User: What surface does this nanobody cover? Its target is the small subunit of exodeoxyribonuclease 7 from Sphingobacterium.

Target sequence: MENKYTYKDAFEELQEIVSAIETGDIPVDELTVKITRASSLLEICKAKLTDSEAEVEKLLQKLEKENPSDPAADTEA

Starting nanobody: QVQLQESGGGLVQAGGSLRLSCAASGTTFSIIIMGWYRQAPGKEREFVATIDNLGLILYADSVKGRFTISRDNAKNTVYLQMNSLKPEDTAVYYCAVTLRGSGLRMYWGQGTQVTVSS

The predicted pose of the binder on its target:
């Protein structure tokens, strides 16, 4: 279903919708469908970013275990 | 270029039912959105229903509960089951699709006439 939709795919399509709105290229009768589609694409983008944030957090925790920082190092000048 | 073939229109008594079909062919791109719009004489074209590749279904308020949209991805076909038809549903019904990678352009069918008599 939407497992084929990458962040890049969703973001590019979202940008296309926004561009069409800004230039007035979307007929009024298509506008509701396109806006609703844009909302769905935004949710995909948010979900993919949340997944990426979770992966980055796992990596940071792994790095902390392998090379734990002294808290005093964060206060150096 | 995508080609859309609509069928299922006709004349029906108020309270009756019709099922519209629209088959899409002639494209290698995935079909993102499939749907139906309608235009009555002297009025602007209006949204009826869409179904997209994410599972989102939308209906106009005027048809909610009476019309059901579905799609068969193996056949690239969208259906509109129209129940409890009213004279105000009389219009030319247009199939519409959006293809992946087409800049969100809608492609339109030729339309099929639906006439609901009292």
């Amino acid at each position: 279903m939407e497992n084929k939709y990458t962040y890049k795919d969703a973001f590019e399509e979202l940008q296309e919708i926004v561009s069409a709105i800004e230039t007035g290229d979307i007929p009024v009768d298509e506008l509701t469908v396109k806006i609703t589609r844009a909302s769905s694409l935004l949710e995909i983008c948010k979900a993919k970013l949340t997944d990426s944030e979770a992966e980055v957090e796992k990596l940071l925790q792994k790095l902390e275990k392998e090379n734990p920082s002294d808290p005093a190092a964060d206060t150096e000048a | 270029q995508v080609q859309l073939q609509e069928s299922g229109g006709g004349l029906v008594q108020a309270g009756g039912s019709l099922r519209l079909s629209c088959a899409a062919s002639g494209t290698t791109f995935s079909i993102i959105i499939m749907g139906w719009y309608r235009q009555a004489p002297g009025k602007e074209r209006e949204f009826v229903a869409t179904i997209d590749n994410l599972g989102l279904i939308l209906y106009a308020d005027s048809v909610k509960g009476r019309f059901t949209i579905s799609r068969d991805n193996a056949k690239n076909t969208v259906y509109l089951q129209m129940n409890s038809l009213k004279p105000e549903d009389t219009a030319v019904y247009y199939c519409a699709v959006t293809l992946r990678g087409s800049g969100l352009r809608m492609y339109w069918g030729q339309g099929t006439q639906v006439t609901v008599s009292s």

Model: The modelled site is mostly helical, with a few loop residues, and mixes charged and hydrophobic side chains. All structures and binding effects here are computational judgments, with nothing measured. Numbering runs sequentially along each chain, without an antibody scheme. Every mutation is in the nanobody, and each candidate is built on and compared with the best design so far.

User: Can you tell me whether L54F with M106N improves or worsens binding?

Model: It greatly improves predicted binding. The starting nanobody has no reliable placement on the target. Now F54 in CDR2 packs against the target's E2, Y5, R37, S40, L41 and I44, while N106 in CDR3 hydrogen-bonds to its E30 and K34. An aromatic ring plausibly suits that partly hydrophobic patch, and an amide the charged pair, though their contributions can't be separated. Both mutations carry forward.

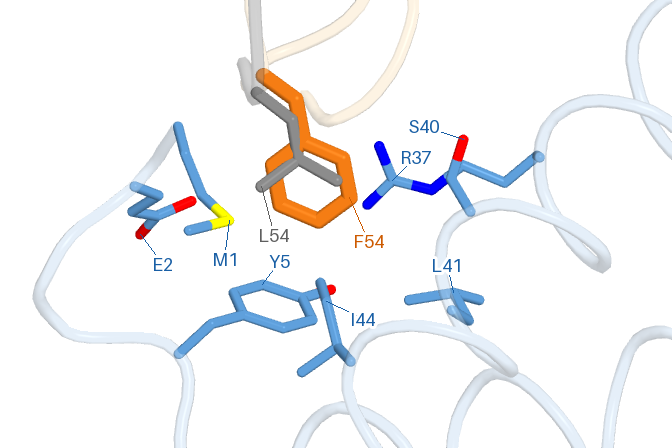
L54F beside target Y5, R37, L41 and I44, with the old side chain gray, the new one orange and target residues blue. Each close-up shows one of several predicted models, with close polar atoms joined by dashes; a bond that most other predictions lack is treated as absent in the text.

User: Should I expect I32T with N106F to leave binding intact, or change it?

Model: Expect a change for the worse. In CDR1, I32 grazes the target's Y5, E13 and R37, whereas threonine packs on R37 alone. F106 still rests against target E30 but cannot make asparagine's hydrogen bonds. That loss may matter, although contacts also shift elsewhere and neither mutation is isolated.

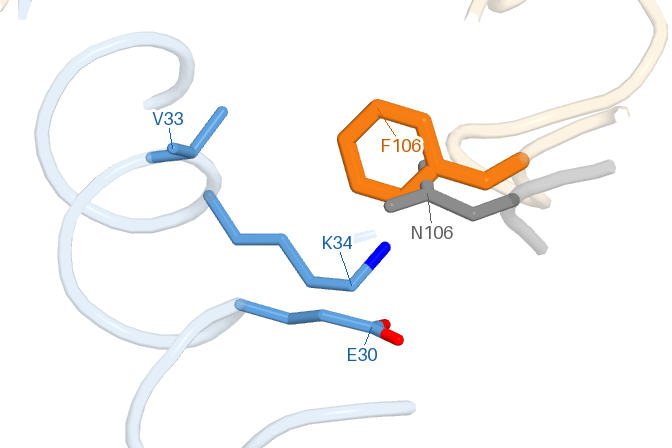
N106F with target E30, V33 and K34.

User: Is the F54W and N106K candidate going to bind worse?

Model: Yes, much worse in the prediction, with no dependable pose left. Tryptophan may be too large for the patch F54 fills, and lysine puts a positive charge beside target K34, where N106 makes a hydrogen bond. Either could be responsible.

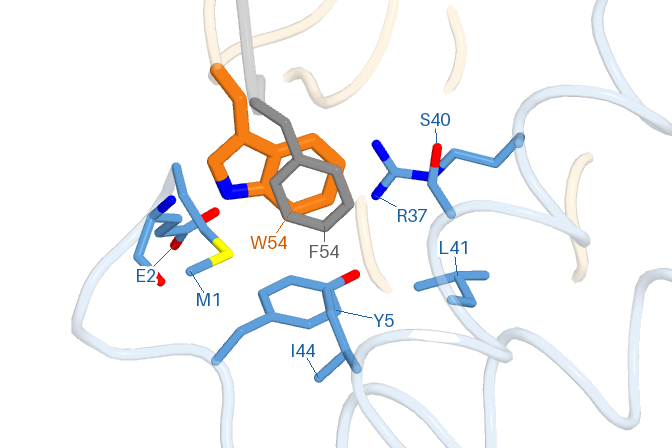
F54W overlaid on the earlier pose, near target Y5, R37, L41 and I44.

User: Is binding impaired by D52Q with G103R?

Model: Yes, predicted binding is severely impaired, and the nanobody's placement becomes uncertain. D52 in CDR2 forms a salt bridge with target R37, which neutral glutamine cannot reproduce. G103 in CDR3 only brushes target E16, and arginine may crowd that spot despite its complementary charge.

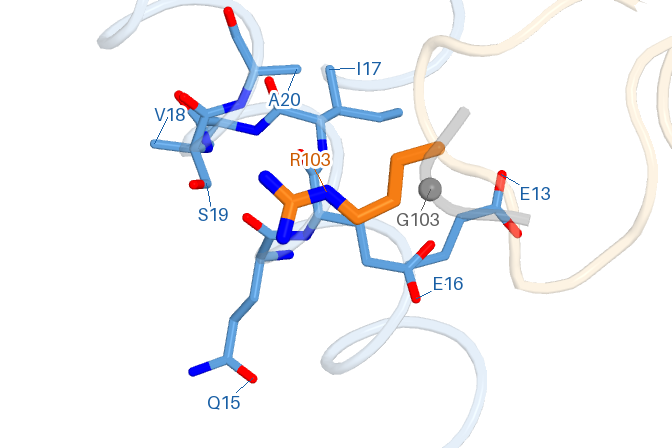
G103R overlaid on the earlier pose, near target E13, E16, I17 and A20.

User: Does D52Y with G101R improve binding or worsen it?

Model: It worsens predicted binding sharply, leaving no trustworthy pose. Tyrosine also removes the charge that pairs with target R37. In CDR3, arginine replaces a glycine that skims target E16. The lost salt bridge is a shared suspect, but G101R may contribute.

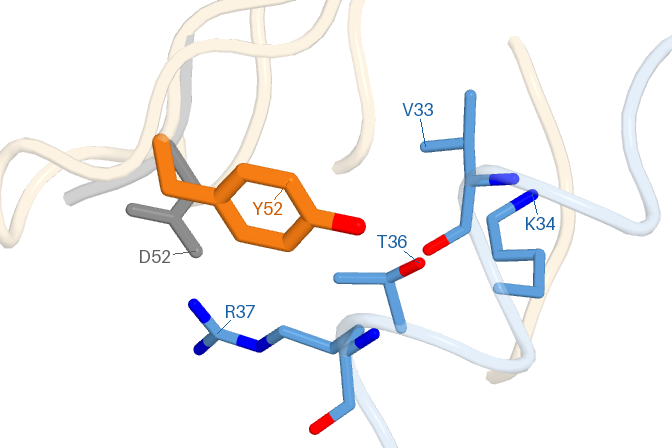
D52Y overlaid on the earlier pose, near target V33, K34, T36 and R37.

User: Should I expect D52E with L58E to preserve binding or alter it?

Model: Expect a large change for the worse, with no settled pose. Glutamate keeps the charge at 52, but its extra length may spoil the geometry with target R37. L58 in CDR2 packs on the target's V33 and T36, where a charge is probably unwelcome.

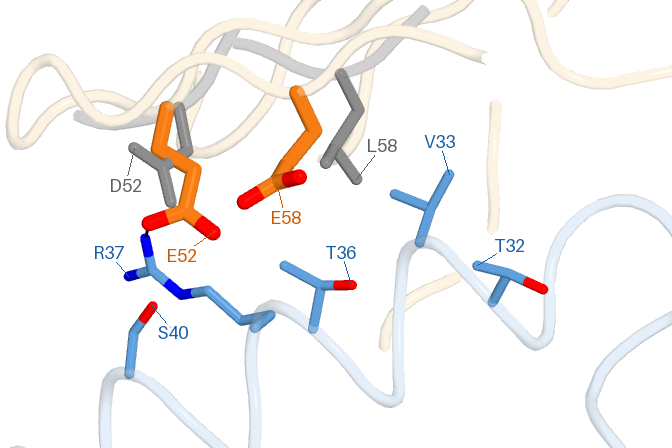
L58E and D52E with target T32, V33, T36, R37 and S40.

User: Will the I32F and R100K candidate bind worse?

Model: Yes, far worse by prediction, and it cannot be placed with confidence. Phenylalanine adds bulk where I32 lightly meets the target. R100 in CDR3 lies against target Y5, and lysine keeps its charge but lacks the flat guanidinium group that suits aromatic rings. This pair doesn't reveal which matters.

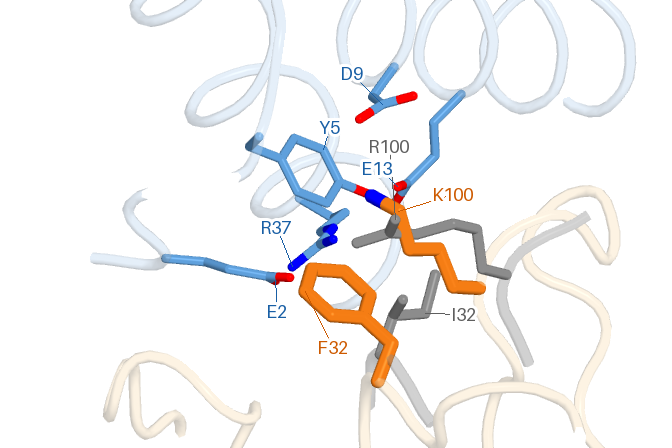
I32F and R100K overlaid on the earlier pose, near target Y5, D9, E13 and R37.

User: Does D52K with G103Y impair binding?

Model: Yes, heavily, according to the prediction, and no clear pose emerges. Lysine replaces the acidic partner of target R37 with a like charge, while tyrosine puts a large ring where glycine sits close to target E16. Repulsion and crowding are both plausible.

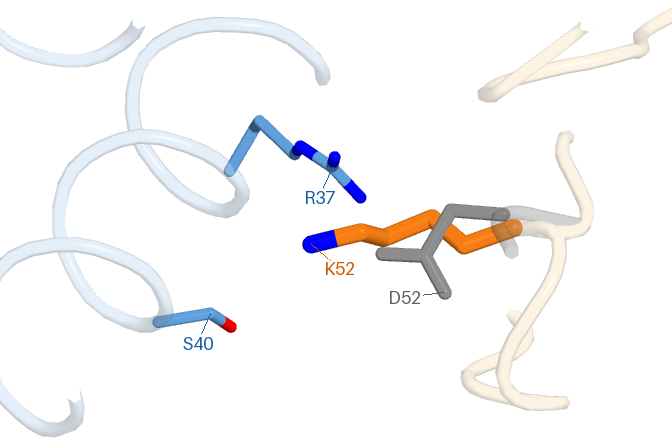
D52K overlaid on the earlier pose, near target R37 and S40.

User: Can you tell me whether N53G alone helps or hurts binding?

Model: It hurts predicted binding. N53 in CDR2 hydrogen-bonds to target R37, whereas glycine makes only glancing contact with the target's M1 and R37. The missing bond is the likely cost, perhaps along with a floppier loop.

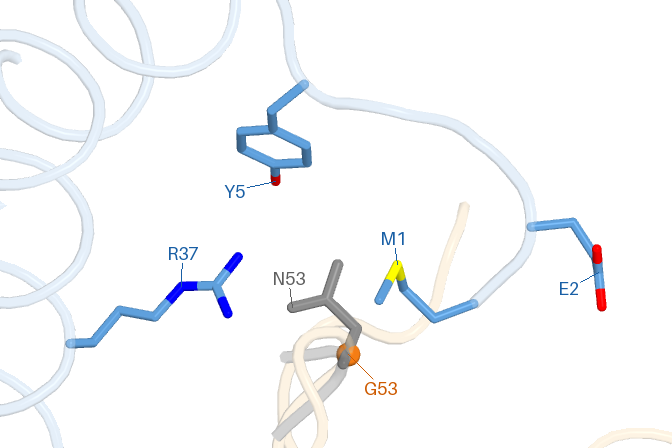
N53G with target M1, E2, Y5 and R37.

User: Should I expect I32F by itself to leave binding intact, or change it?

Model: Expect it to become much worse. The ring packs on the target's Y5, E13 and R37, which isoleucine only grazes. However, the nanobody's I33 loses its packing on target K34, and framework R45 loses its packing on target D29. Despite a new hydrogen bond from the nanobody's T98 to K34, the bulk seems to disturb the wider fit.

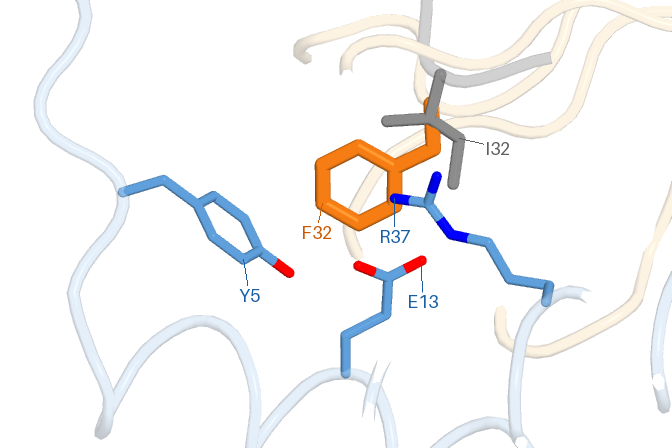
I32F with target Y5, E13 and R37.

User: Is the F54Y and L104Y candidate going to bind worse?

Model: Yes, it is predicted to be worse. Of F54's broad contacts, tyrosine keeps only target Y5, suggesting its hydroxyl fits the patch poorly. In CDR3, Y104 retains leucine's contacts with the target's E16, I17 and K34 and adds a hydrogen bond to E13. The nanobody's R100 and G101 gain contacts too, but the pair still loses overall.

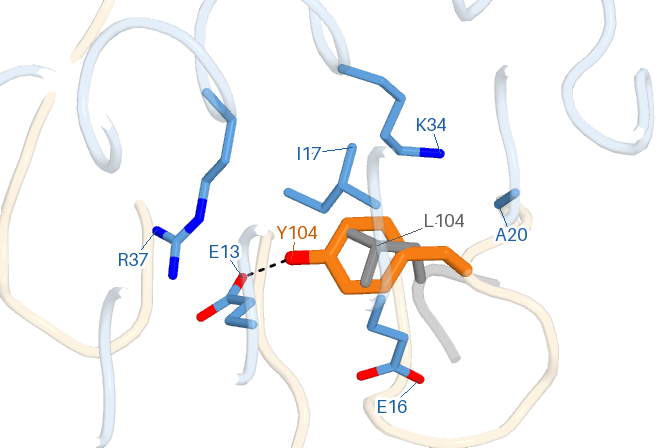
L104Y with target E13, E16, I17 and K34.

User: Is binding impaired by L56Q?

Model: No, predicted binding is preserved. Leucine and glutamine at this CDR2 position both just skim the target's T36 and S40, so polarity seems to matter little there. With no clear gain, L56 stays.

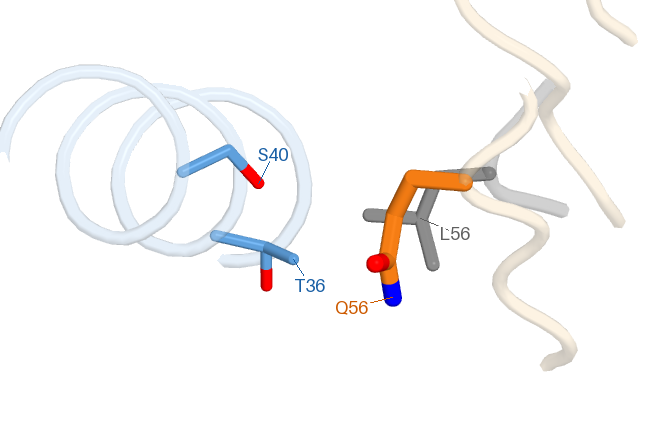
L56Q with target T36 and S40.

User: Can you tell me whether G103H with N106K improves or worsens binding?

Model: It greatly worsens modelled binding, leaving no reliable pose. Histidine adds bulk near target E16, and lysine replaces the amide that bridges the target's E30 and K34. Each position has now fared badly in several pairs, though neither is tested alone.

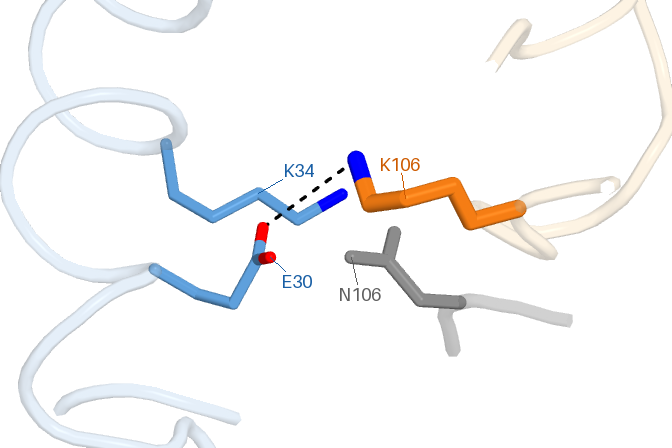
N106K with target E30 and K34.

User: Should I expect L104G to maintain binding or change it?

Model: Expect a change for the better. Glycine gives up leucine's packing on the target's E16, I17 and K34 but keeps the backbone hydrogen bond to K34, and the nanobody's T98 gains a hydrogen bond to that lysine. Removing the side chain may let CDR3 settle more comfortably. L104G joins the best design so far.

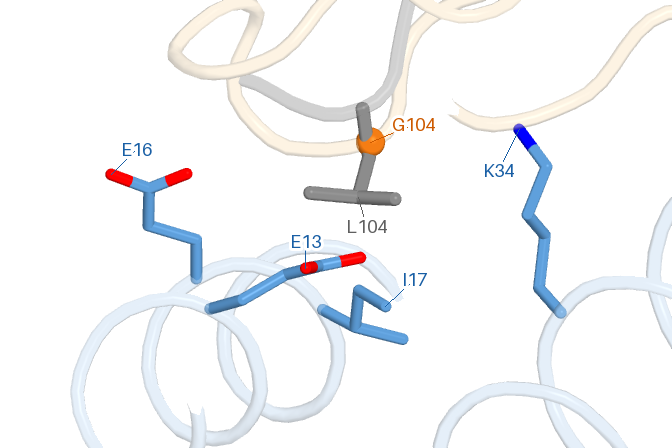
L104G with target E13, E16, I17 and K34.

User: Will the I33N and L58F candidate bind worse?

Model: Yes, far worse in the prediction. I33 in CDR1 packs on the target's V33, K34 and R37, while asparagine keeps only a faint touch on V33. At 58, phenylalanine trades leucine's contact with target V33 for target T32, retaining T36. Both changes strip hydrophobic cover from V33, a plausible shared cause.

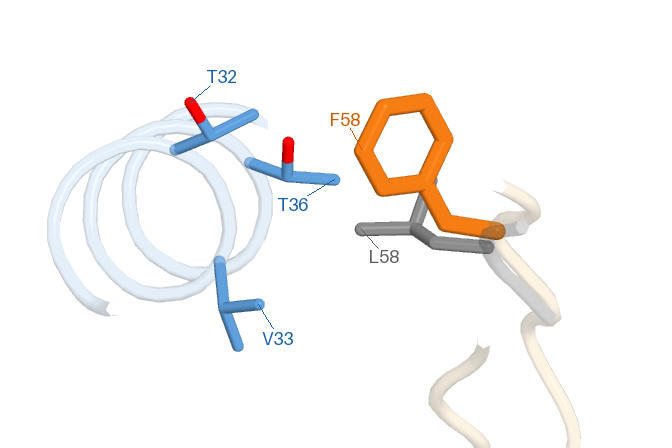
L58F with target T32, V33 and T36.

User: Does F29S impair binding?

Model: No, it is predicted to stay about level. Neither phenylalanine nor serine at this CDR1 position makes a consistent contact with the target, which probably explains the indifference. F29 stays.

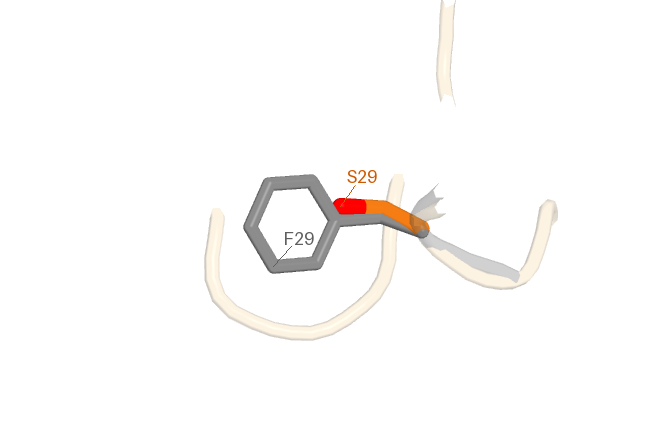
F29S, with no target residue close enough to draw.

User: Can you tell me whether G101L with S102H improves or worsens binding?

Model: It improves predicted binding. Both original CDR3 residues merely brush target E16, whereas both replacements hydrogen-bond to it through their backbones, and L101 packs on the target's E12 and E13. The nanobody's R100 gains a salt bridge with target E12 and a hydrogen bond to the backbone of target D9, while its T98 switches from hydrogen bonding to packing on target K34. The loop appears better seated on this acidic stretch. Both mutations carry forward and share the credit.

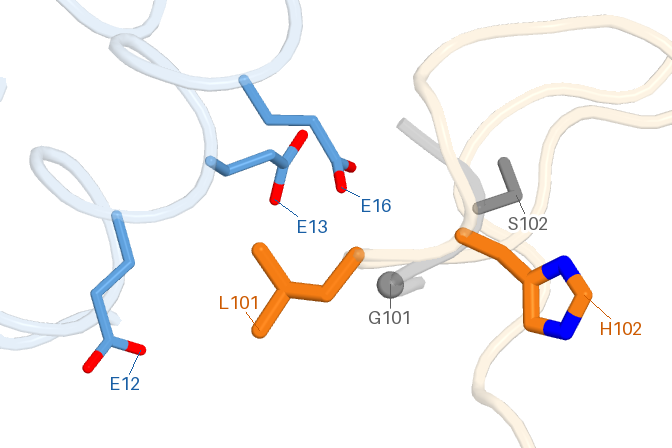
G101L and S102H with target E12, E13 and E16.

User: Should I expect F29S with I32T to leave binding intact, or change it?

Model: Expect it to stay roughly intact. Position 29 remains out of steady contact. Threonine at 32 keeps isoleucine's packing on target R37 but loses E13, and the nanobody's T98 and L101 each shed a contact. This tolerance hints that N106F drove the earlier decline with I32T, though the background now differs. Neither mutation is kept.

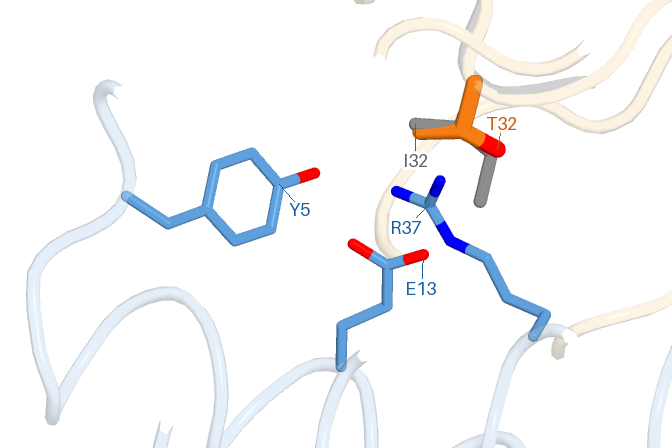
I32T with target Y5, E13 and R37.

User: Which design comes out best overall?

Model: The one carrying L54F, G101L, S102H, L104G and M106N. It has a confidently modelled interface and far better predicted binding than the start.

Final sequence: QVQLQESGGGLVQAGGSLRLSCAASGTTFSIIIMGWYRQAPGKEREFVATIDNFGLILYADSVKGRFTISRDNAKNTVYLQMNSLKPEDTAVYYCAVTLRLHGGRNYWGQGTQVTVSS

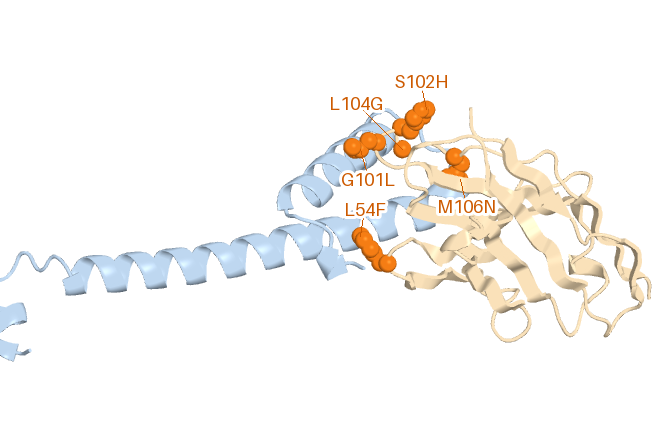
The final complex, with the target pale blue, the nanobody pale orange and side chains that differ from the start as orange spheres.

User: What does this target want from a binder?

Model: The predictions favor phenylalanine at nanobody position 54, covering the target patch around Y5, L41 and I44. Beside it, they favor a short acid at 52 and an amide at 53 to hold target R37. Aliphatic I33 and L58 cover target V33, helped by the nanobody's F47 and T50.

In CDR3, they favor arginine at 100, forming salt bridges with the target's D9, E12 and E13, and leucine and histidine together at 101 and 102. The backbone at 101 to 103 hydrogen-bonds to target E16, and that of a glycine at 104 to target K34. A neutral amide at 106 bridges the target's E30 and K34, while framework R45 pairs with its D29 and E30.

The clearest things to avoid are phenylalanine at 32 and glycine at 53. Evidence from paired mutations also argues against replacing D52 or N106, enlarging F54 or G103, making 33 polar, or putting a charge or ring at 58. Positions 29 and 56 tolerate the polar replacements tried, with little predicted effect.